A binder for this site on AP-4-A phosphorylase, from the Microgenomates group, faces a mixed chemical problem. Histidines, charged side chains and exposed backbone lie beside hydrophobic patches, so it must cover the greasy surface while finding partners for the polar groups it buries.

The target, possibly one domain of the protein: MHNHAPHNYNCPLCLAIQGIESDATMMKQADIFYRDDLVMAAINSKFIGNNPGHIIVFPVTHYENLYDLPEKEGNRIMNIAKEITLALKEIRKCDGTMILQNNEPASGQHAFHYHLHIFPRFEGDELHANMSDSRVATPEERKPFSSAMKEYFNK

The starting nanobody: QVQLVETGGGLVQAGGSLRLSCAASGNSFSSYDMGWFRQAPGKQRELVAAINNNGRTGYADSVKGRFTISRDNTKGSVYLQMNSLKPEDTAVYYCAAQLSPWDDLAWGYWGRGTQVTVSS

In silico complex, binder last:
Amino acid sequence: MHNHAPHNYNCPLCLAIQGIESDATMMKQADIFYRDDLVMAAINSKFIGNNPGHIIVFPVTHYENLYDLPEKEGNRIMNIAKEITLALKEIRKCDGTMILQNNEPASGQHAFHYHLHIFPRFEGDELHANMSDSRVATPEERKPFSSAMKEYFNK
Amino acid sequence: QVQLVETGGGLVQAGGSLRLSCAASGNSFSSYDMGWFRQAPGKQRELVAAINNNGRTGYADSVKGRFTISRDNTKGSVYLQMNSLKPEDTAVYYCAAQLSPWDDLAWGYWGRGTQVTVSS
Repeated sequence: MHNHAPHNYNCPLCLAIQGIESDATMMKQADIFYRDDLVMAAINSKFIGNNPGHIIVFPVTHYENLYDLPEKEGNRIMNIAKEITLALKEIRKCDGTMILQNNEPASGQHAFHYHLHIFPRFEGDELHANMSDSRVATPEERKPFSSAMKEYFNK
Repeated sequence: QVQLVETGGGLVQAGGSLRLSCAASGNSFSSYDMGWFRQAPGKQRELVAAINNNGRTGYADSVKGRFTISRDNTKGSVYLQMNSLKPEDTAVYYCAAQLSPWDDLAWGYWGRGTQVTVSS
């Protein structure tokens, strides 16, 4: 086992899945734009460099990392990621998309519930050089991004 | 581990200014992302301003243009300059910190808060 979550881990994504808004999670219910029986998708609570409003996709059942992720959740996550990348191409007019997922603290994981990051990419955006330059976005800053995704997925 | 202590609260007339300070004790302050929250009576705690370890900032719409978050990494402190204060800014103000790279979703450390009261 390669799990790092402390004993009695108060998982911020599980709190959001349960509909809880509290100090223990940065995610707000308004950030969530997709949910089915296996997965949930939301606007990430942090903006990275000059790349605001990227997405995370995560299983509704708590699995800490890729090593623990069952095949059916993994398949659903990738299917939803495909739909999200197409939505981003339409909504954000991005030049590409990037998918990234961290396992264990050495790779950068510090929320110990599997989540796949999906970024709209633009020519010259320098995201790789700025990955460590993140900032917590306010709920108001995130709202335009979640609203656009909700509109896409509700049509 | 970090411990956070807020100071600078008090009573001020509408239109006035206050400067809140948050002293961080412990290691590696320059690696923390910092935030100011407030909680008015009967309301949920809300993020007012955030600043990362490189000085990027974000603000709630209700305070944008009036409040400024800043940090001094040599002193291990974060500040909230509050100008043009309104009675609706009355709240307990909390400092919060996160020792994490970009891939985290929870604030790890909280101060005990300082009261700001804006009289009309």

All structures and outcomes here are computed predictions, untested by experiment. Numbering runs sequentially along each chain, not by an antibody scheme. Each design makes replacements in the binder that ranks best so far, called the template.

Would N52R, G58E and L105P make the binder better?

Result: Probably not; it looks far worse, with no reliable pose. In the template's CDR2, Asn52 hydrogen-bonds to the target's Asp133 and Ser134 backbone, while Gly58 only grazes the surface. In CDR3, Leu105 packs against the target's Pro12, Leu13 and Ala111 and pairs backbones with its Met26. Proline lacks a backbone NH and could upset that pairing.

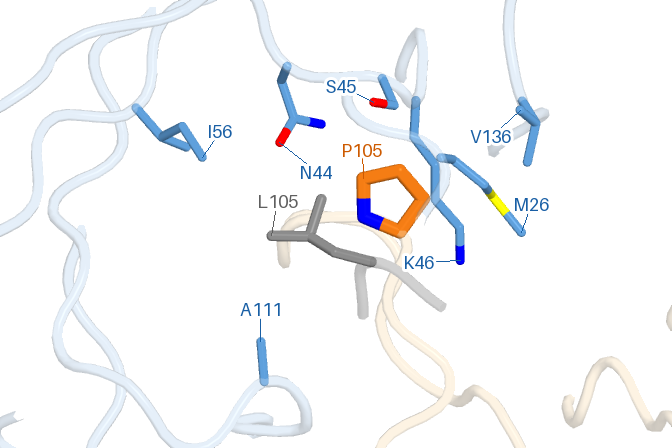
Close-up of L105P near the target's Met26, Ile56 and Ala111, with the old side chain gray, the new one orange and target residues blue. Here and below, any dashes link polar atoms that lie close in one sampled model; the text follows the consensus of the predictions, so the two can differ.

Would the T57H, G58N, L105I variant bind less well than the template?

Result: Yes, it is predicted to bind far less well, and its placement is uncertain. The backbone of Thr57 in CDR2 originally bonds to the target's Arg135. Isoleucine keeps position 105 hydrophobic but branches nearer the backbone, which may fit poorly; either CDR2 replacement could also be responsible.

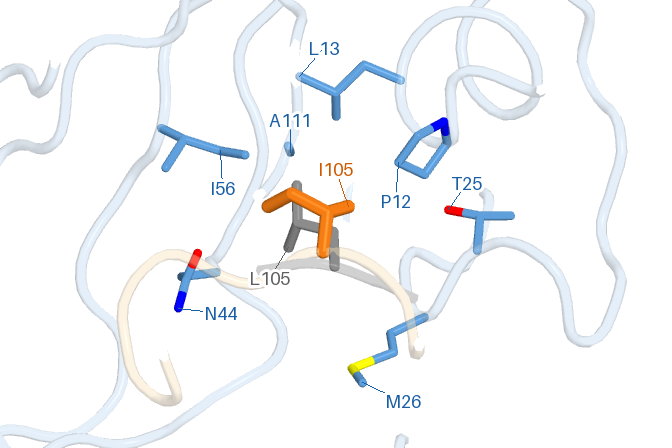
L105I with the target's Pro12, Leu13 and Met26.

Are R56E, T57Q and A106M likely to strengthen binding?

Result: No, they are expected to weaken it greatly, and no dependable complex emerges. Arg56 in CDR2 forms a salt bridge with the target's Asp133, which glutamate would plausibly repel. Methionine also adds bulk where CDR3's Ala106 rests on the target's Pro12.

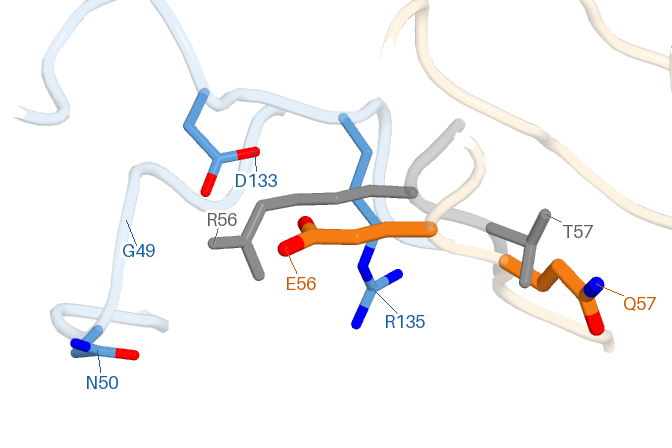
R56E and T57Q with the target's Asn50, Asp133 and Arg135.

Do R56K, D104S and L105F improve, impair or maintain binding?

Result: They likely improve it in the prediction, and this design becomes the template. Lys56 keeps the salt bridge and trades a hydrogen bond to the target's Asn50 for one to its Gly49 backbone. Ser104 still packs on the target's His110 and adds a bond to its Lys46. Phe105 retains leucine's contacts and also reaches the target's Ile56 and His115. The ring may fill this pocket better, though the credit cannot be divided.

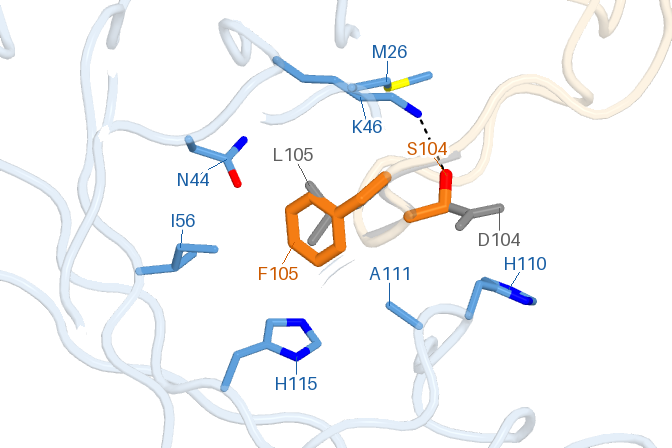
L105F and D104S with the target's Lys46, Ile56, His110 and His115.

Would S100Y and W102Y in CDR3 make the binder better?

Result: Probably not; it looks worse. Ser100 has no steady contact, and Tyr100 merely brushes the target. Tyr102 keeps tryptophan's packing on the target's Ile48, Leu100, His117 and Met131 and bonds to its Asn102. The binder's Asp33 gains a salt bridge to the target's Lys46, but Ser104 loses its bond there, and Asp103 stops packing on the target's His117. Those losses may outweigh the gains.

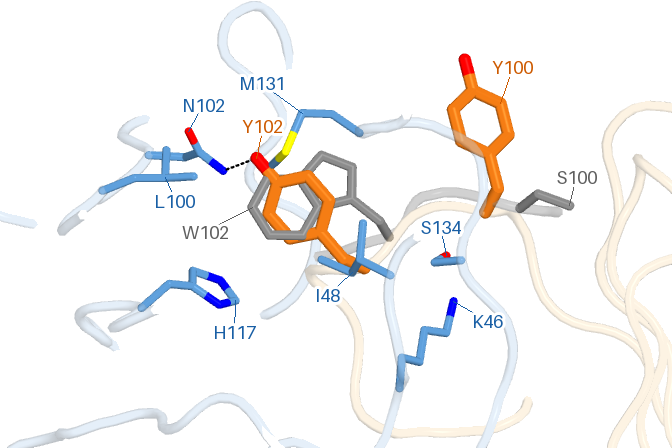
W102Y and S100Y with the target's Lys46, Ile48, Asn102 and His117.

Would the N52D, G58S, F105W variant bind less well than the template?

Result: Yes, far less well in the prediction, which cannot place it with confidence. Aspartate swaps Asn52's hydrogen-bond donor for a negative charge beside the target's Asp133, and tryptophan may be too large for Phe105's pocket. Serine's effect at the lightly touching position 58 is unknown.

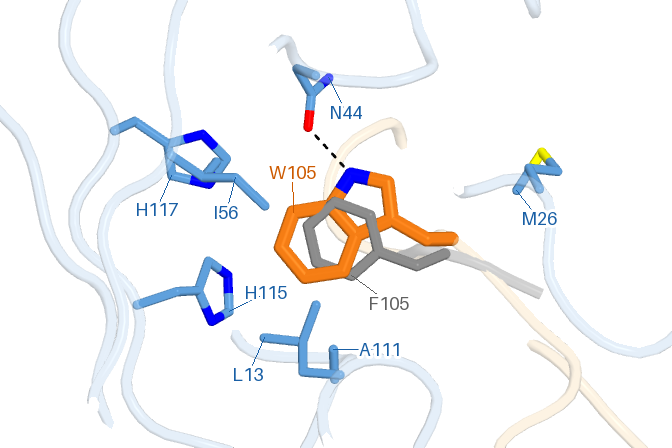
F105W with the target's Leu13, Ile56 and His115.

Are N54K and T57I in CDR2 likely to strengthen binding?

Result: No, they are predicted to weaken it. Asn54 hydrogen-bonds to the target's Asp133; Lys54 still packs there but bonds to its Ser132 instead. Ile57 lacks threonine's backbone bond to the target's Arg135. A positive charge near an acid evidently does not guarantee a salt bridge.

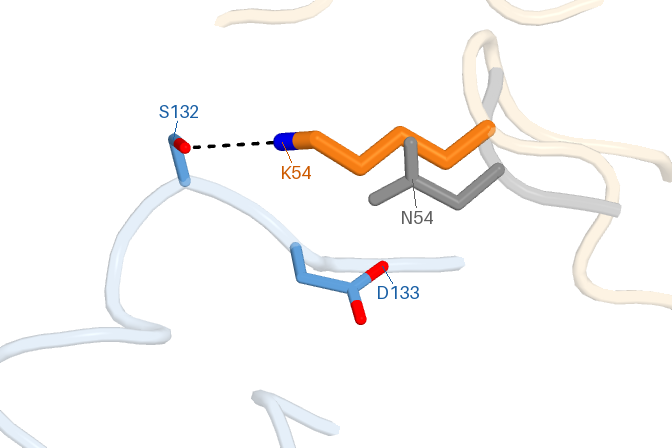
N54K with the target's Ser132 and Asp133.

Do G58A and W102P improve, impair or maintain binding?

Result: Modelled binding likely improves, and both are carried forward. Ala58, like glycine, only skims the target. Pro102 gives up tryptophan's contacts with the target's Leu100, His117 and Met131, keeps Ile48, and gains Ser134 packing and a backbone bond to Asn44. Elsewhere, the binder's Asp33 pairs with the target's Lys46 and Ala50 packs on its Val136, while Asp103 loses some hydrogen bonds. Both replacements restrict the backbone, which may help hold the loops in shape.

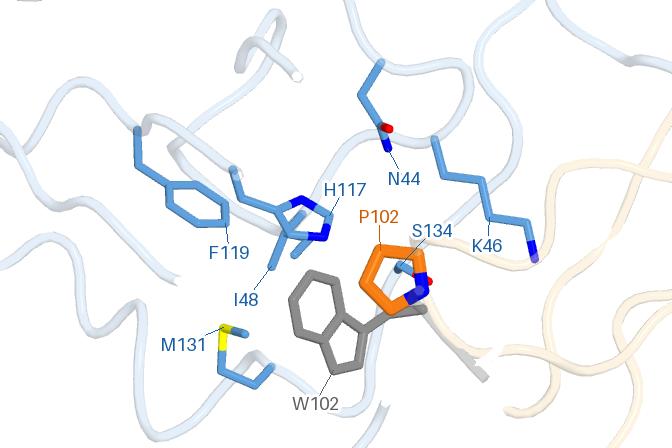
W102P with the target's Asn44, Ile48, His117 and Ser134.

Would N52S, F105L and A106E make the binder better?

Result: Probably not; it looks far worse and finds no convincing pose. Serine may be too short for Asn52's bonds, and leucine lacks Phe105's reach. Yet the starting binder docks with Leu105, so that replacement alone is a doubtful explanation. Glu106 also brings charge near the target's Pro12.

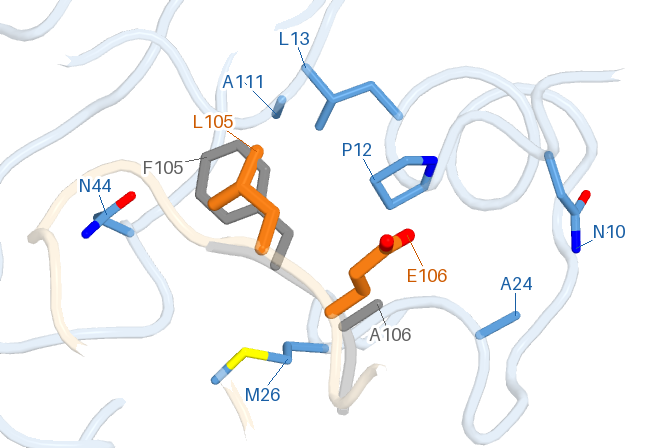
F105L and A106E with the target's Pro12, Leu13 and Met26.

Would the D33Y, N52E, F105I variant bind less well than the template?

Result: Yes, predicted binding is far poorer, with no trustworthy pose. Tyrosine cannot keep the salt bridge from CDR1's Asp33 to the target's Lys46, Glu52 would put an acid near its Asp133, and Ile105 removes the aromatic ring. Any of these could contribute.

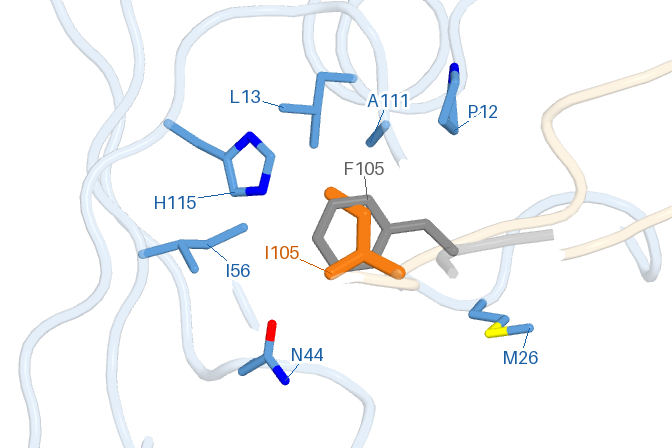
F105I with the target's Leu13, Ile56 and His115.

Are D33G, S100G and S104N likely to strengthen binding?

Result: No, a large loss is predicted, and the docking is unreliable. Asp33's charge disappears. Ser100's backbone now bonds to the target's Lys46 and Ser134, and glycine may loosen that stretch. Asparagine enlarges Ser104, which in this template only brushes the target's Met26 and Lys46.

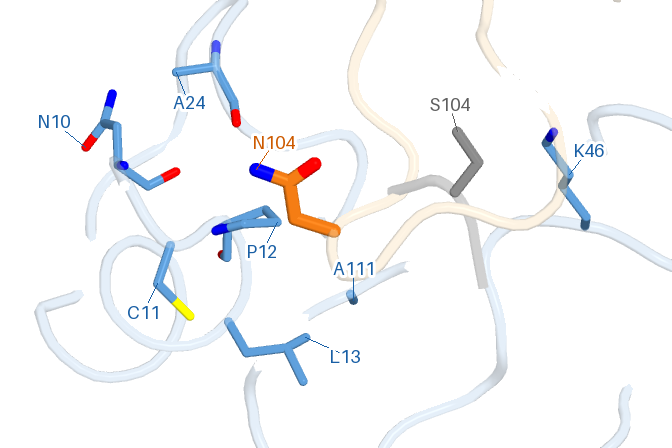
S104N laid onto the template's pose, with the target's Pro12, Ala24 and Lys46.

Do P101Y, S104K and A106P improve, impair or maintain binding?

Result: They likely impair modelled binding severely, leaving the pose unresolved. Pro101 packs on the target's His110 and bonds through its backbone to the target's Lys46. Tyrosine may crowd this spot, Lys104 may repel that lysine, and Pro106 could distort CDR3.

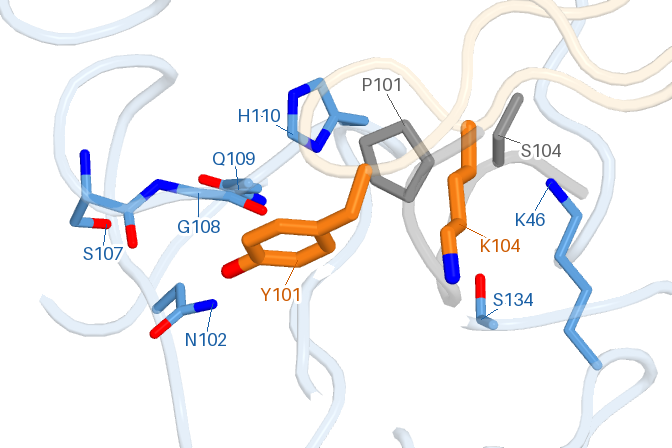
P101Y and S104K laid onto the template's pose, with the target's Lys46, Gln109 and His110.

Would N53K and L99P make the binder better?

Result: Probably, yes, and this becomes the template. Asn53 in CDR2 hardly meets the target's Ser132, whereas the longer lysine bonds to that residue's backbone. Pro99 keeps leucine's backbone bond to the target's Lys46 and may stiffen CDR3. The predicted gain comes despite Asp103 losing a bond to the target's His110.

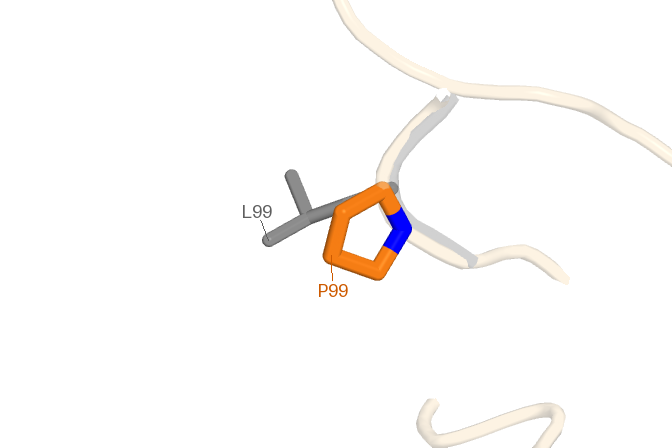
L99P, with no target residue near enough to be drawn.

Would the D33S, P102N, F105V variant bind less well than the template?

Result: Yes, it is expected to bind far less well, and no firm pose appears. Serine removes Asp33's salt bridge, asparagine puts a flexible polar residue where Pro102 packs on the target's Ile48, and valine probably underfills Phe105's pocket.

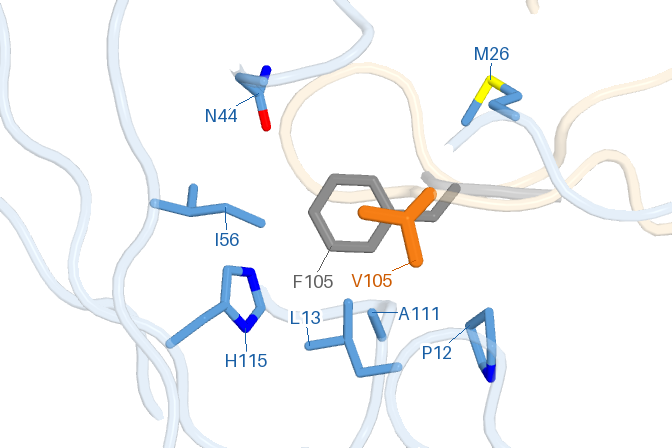
F105V with the target's Pro12, Leu13, Ile56 and His115.

Are T57P and A106E likely to strengthen binding?

Result: No, they probably weaken it in the model. Position 57 grazes the target's Arg135 before and after, and Glu106 packs on its Pro12, which alanine here only brushes. These contacts do not explain the decline, though proline might strain CDR2.

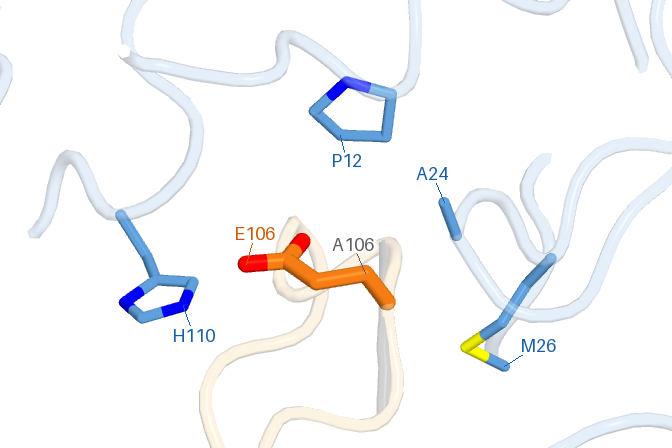
A106E with the target's Pro12, Met26 and His110.

Do Q98F, P101S and A106E improve, impair or maintain binding?

Result: They likely improve predicted binding, and all are kept. In CDR3, Phe98 exchanges glutamine's bond to the target's Lys46 for hydrophobic packing on its Met26 and Val136. Ser101 preserves proline's contacts. Glu106 packs on the target's Pro12 and now bonds to its His110; since it also appears in poorer designs, its value may depend on its companions. The binder's Asp103 gains a bond to the target's His117, while Asp33 loses its salt bridge.

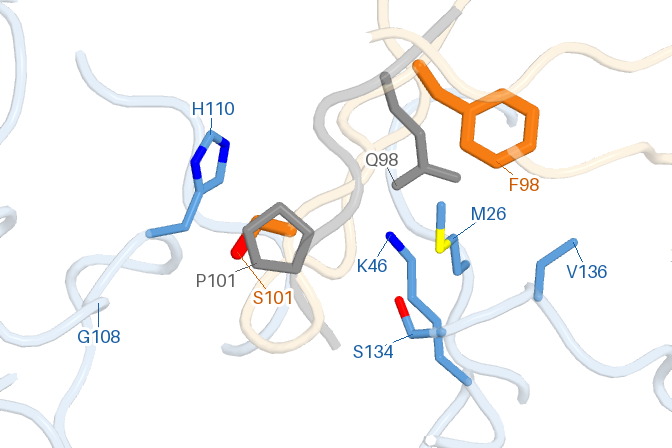
P101S and Q98F with the target's Met26, Lys46, His110 and Val136.

That design is the best overall, ranking far above the start with a confidently predicted interface. It carries N53K, R56K, G58A, Q98F, L99P, P101S, W102P, D104S, L105F and A106E.

Its sequence: QVQLVETGGGLVQAGGSLRLSCAASGNSFSSYDMGWFRQAPGKQRELVAAINKNGKTAYADSVKGRFTISRDNTKGSVYLQMNSLKPEDTAVYYCAAFPSSPDSFEWGYWGRGTQVTVSS

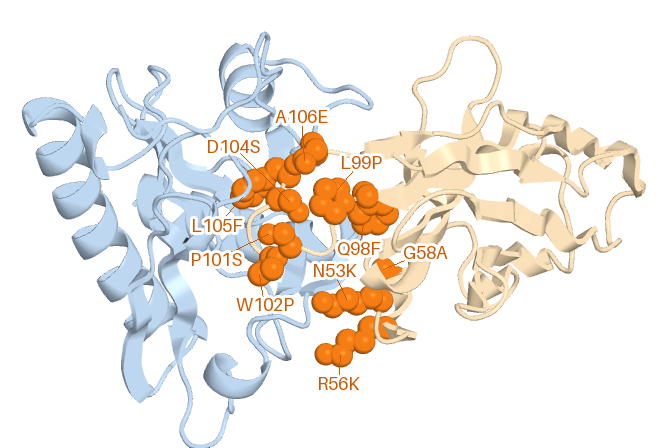
The final complex, with the target pale blue, the binder pale orange and side chains that differ from the start as orange spheres.

Against this target, the predictions favor a CDR3 that combines aromatic packing with a polar center. Phe105 sits among the target's Pro12, Leu13, Ile56 and His115, while Phe98 and Trp107 cover its Met26 and Val136. Between them, the binder's Asp103 bonds to the target's His115 and His117, and compact prolines and serines at 99 to 102 and 104 fit along its Lys46, Ile48, His110 and Ser134. In CDR2, the predictions favor hydrogen-bond donors and positive charge around the target's Asp133, supplied by Asn52, Asn54 and Lys56. The framework's Arg45 adds a salt bridge to the target's Asp23.

The predictions disfavor designs with acids at binder positions 52 or 56, bulky residues at 100, 101 or 104, replacements of Asp33, Asn52 or Thr57, or a substitute for Phe105. Every replacement is tested alongside others, so these preferences remain inferences from combinations.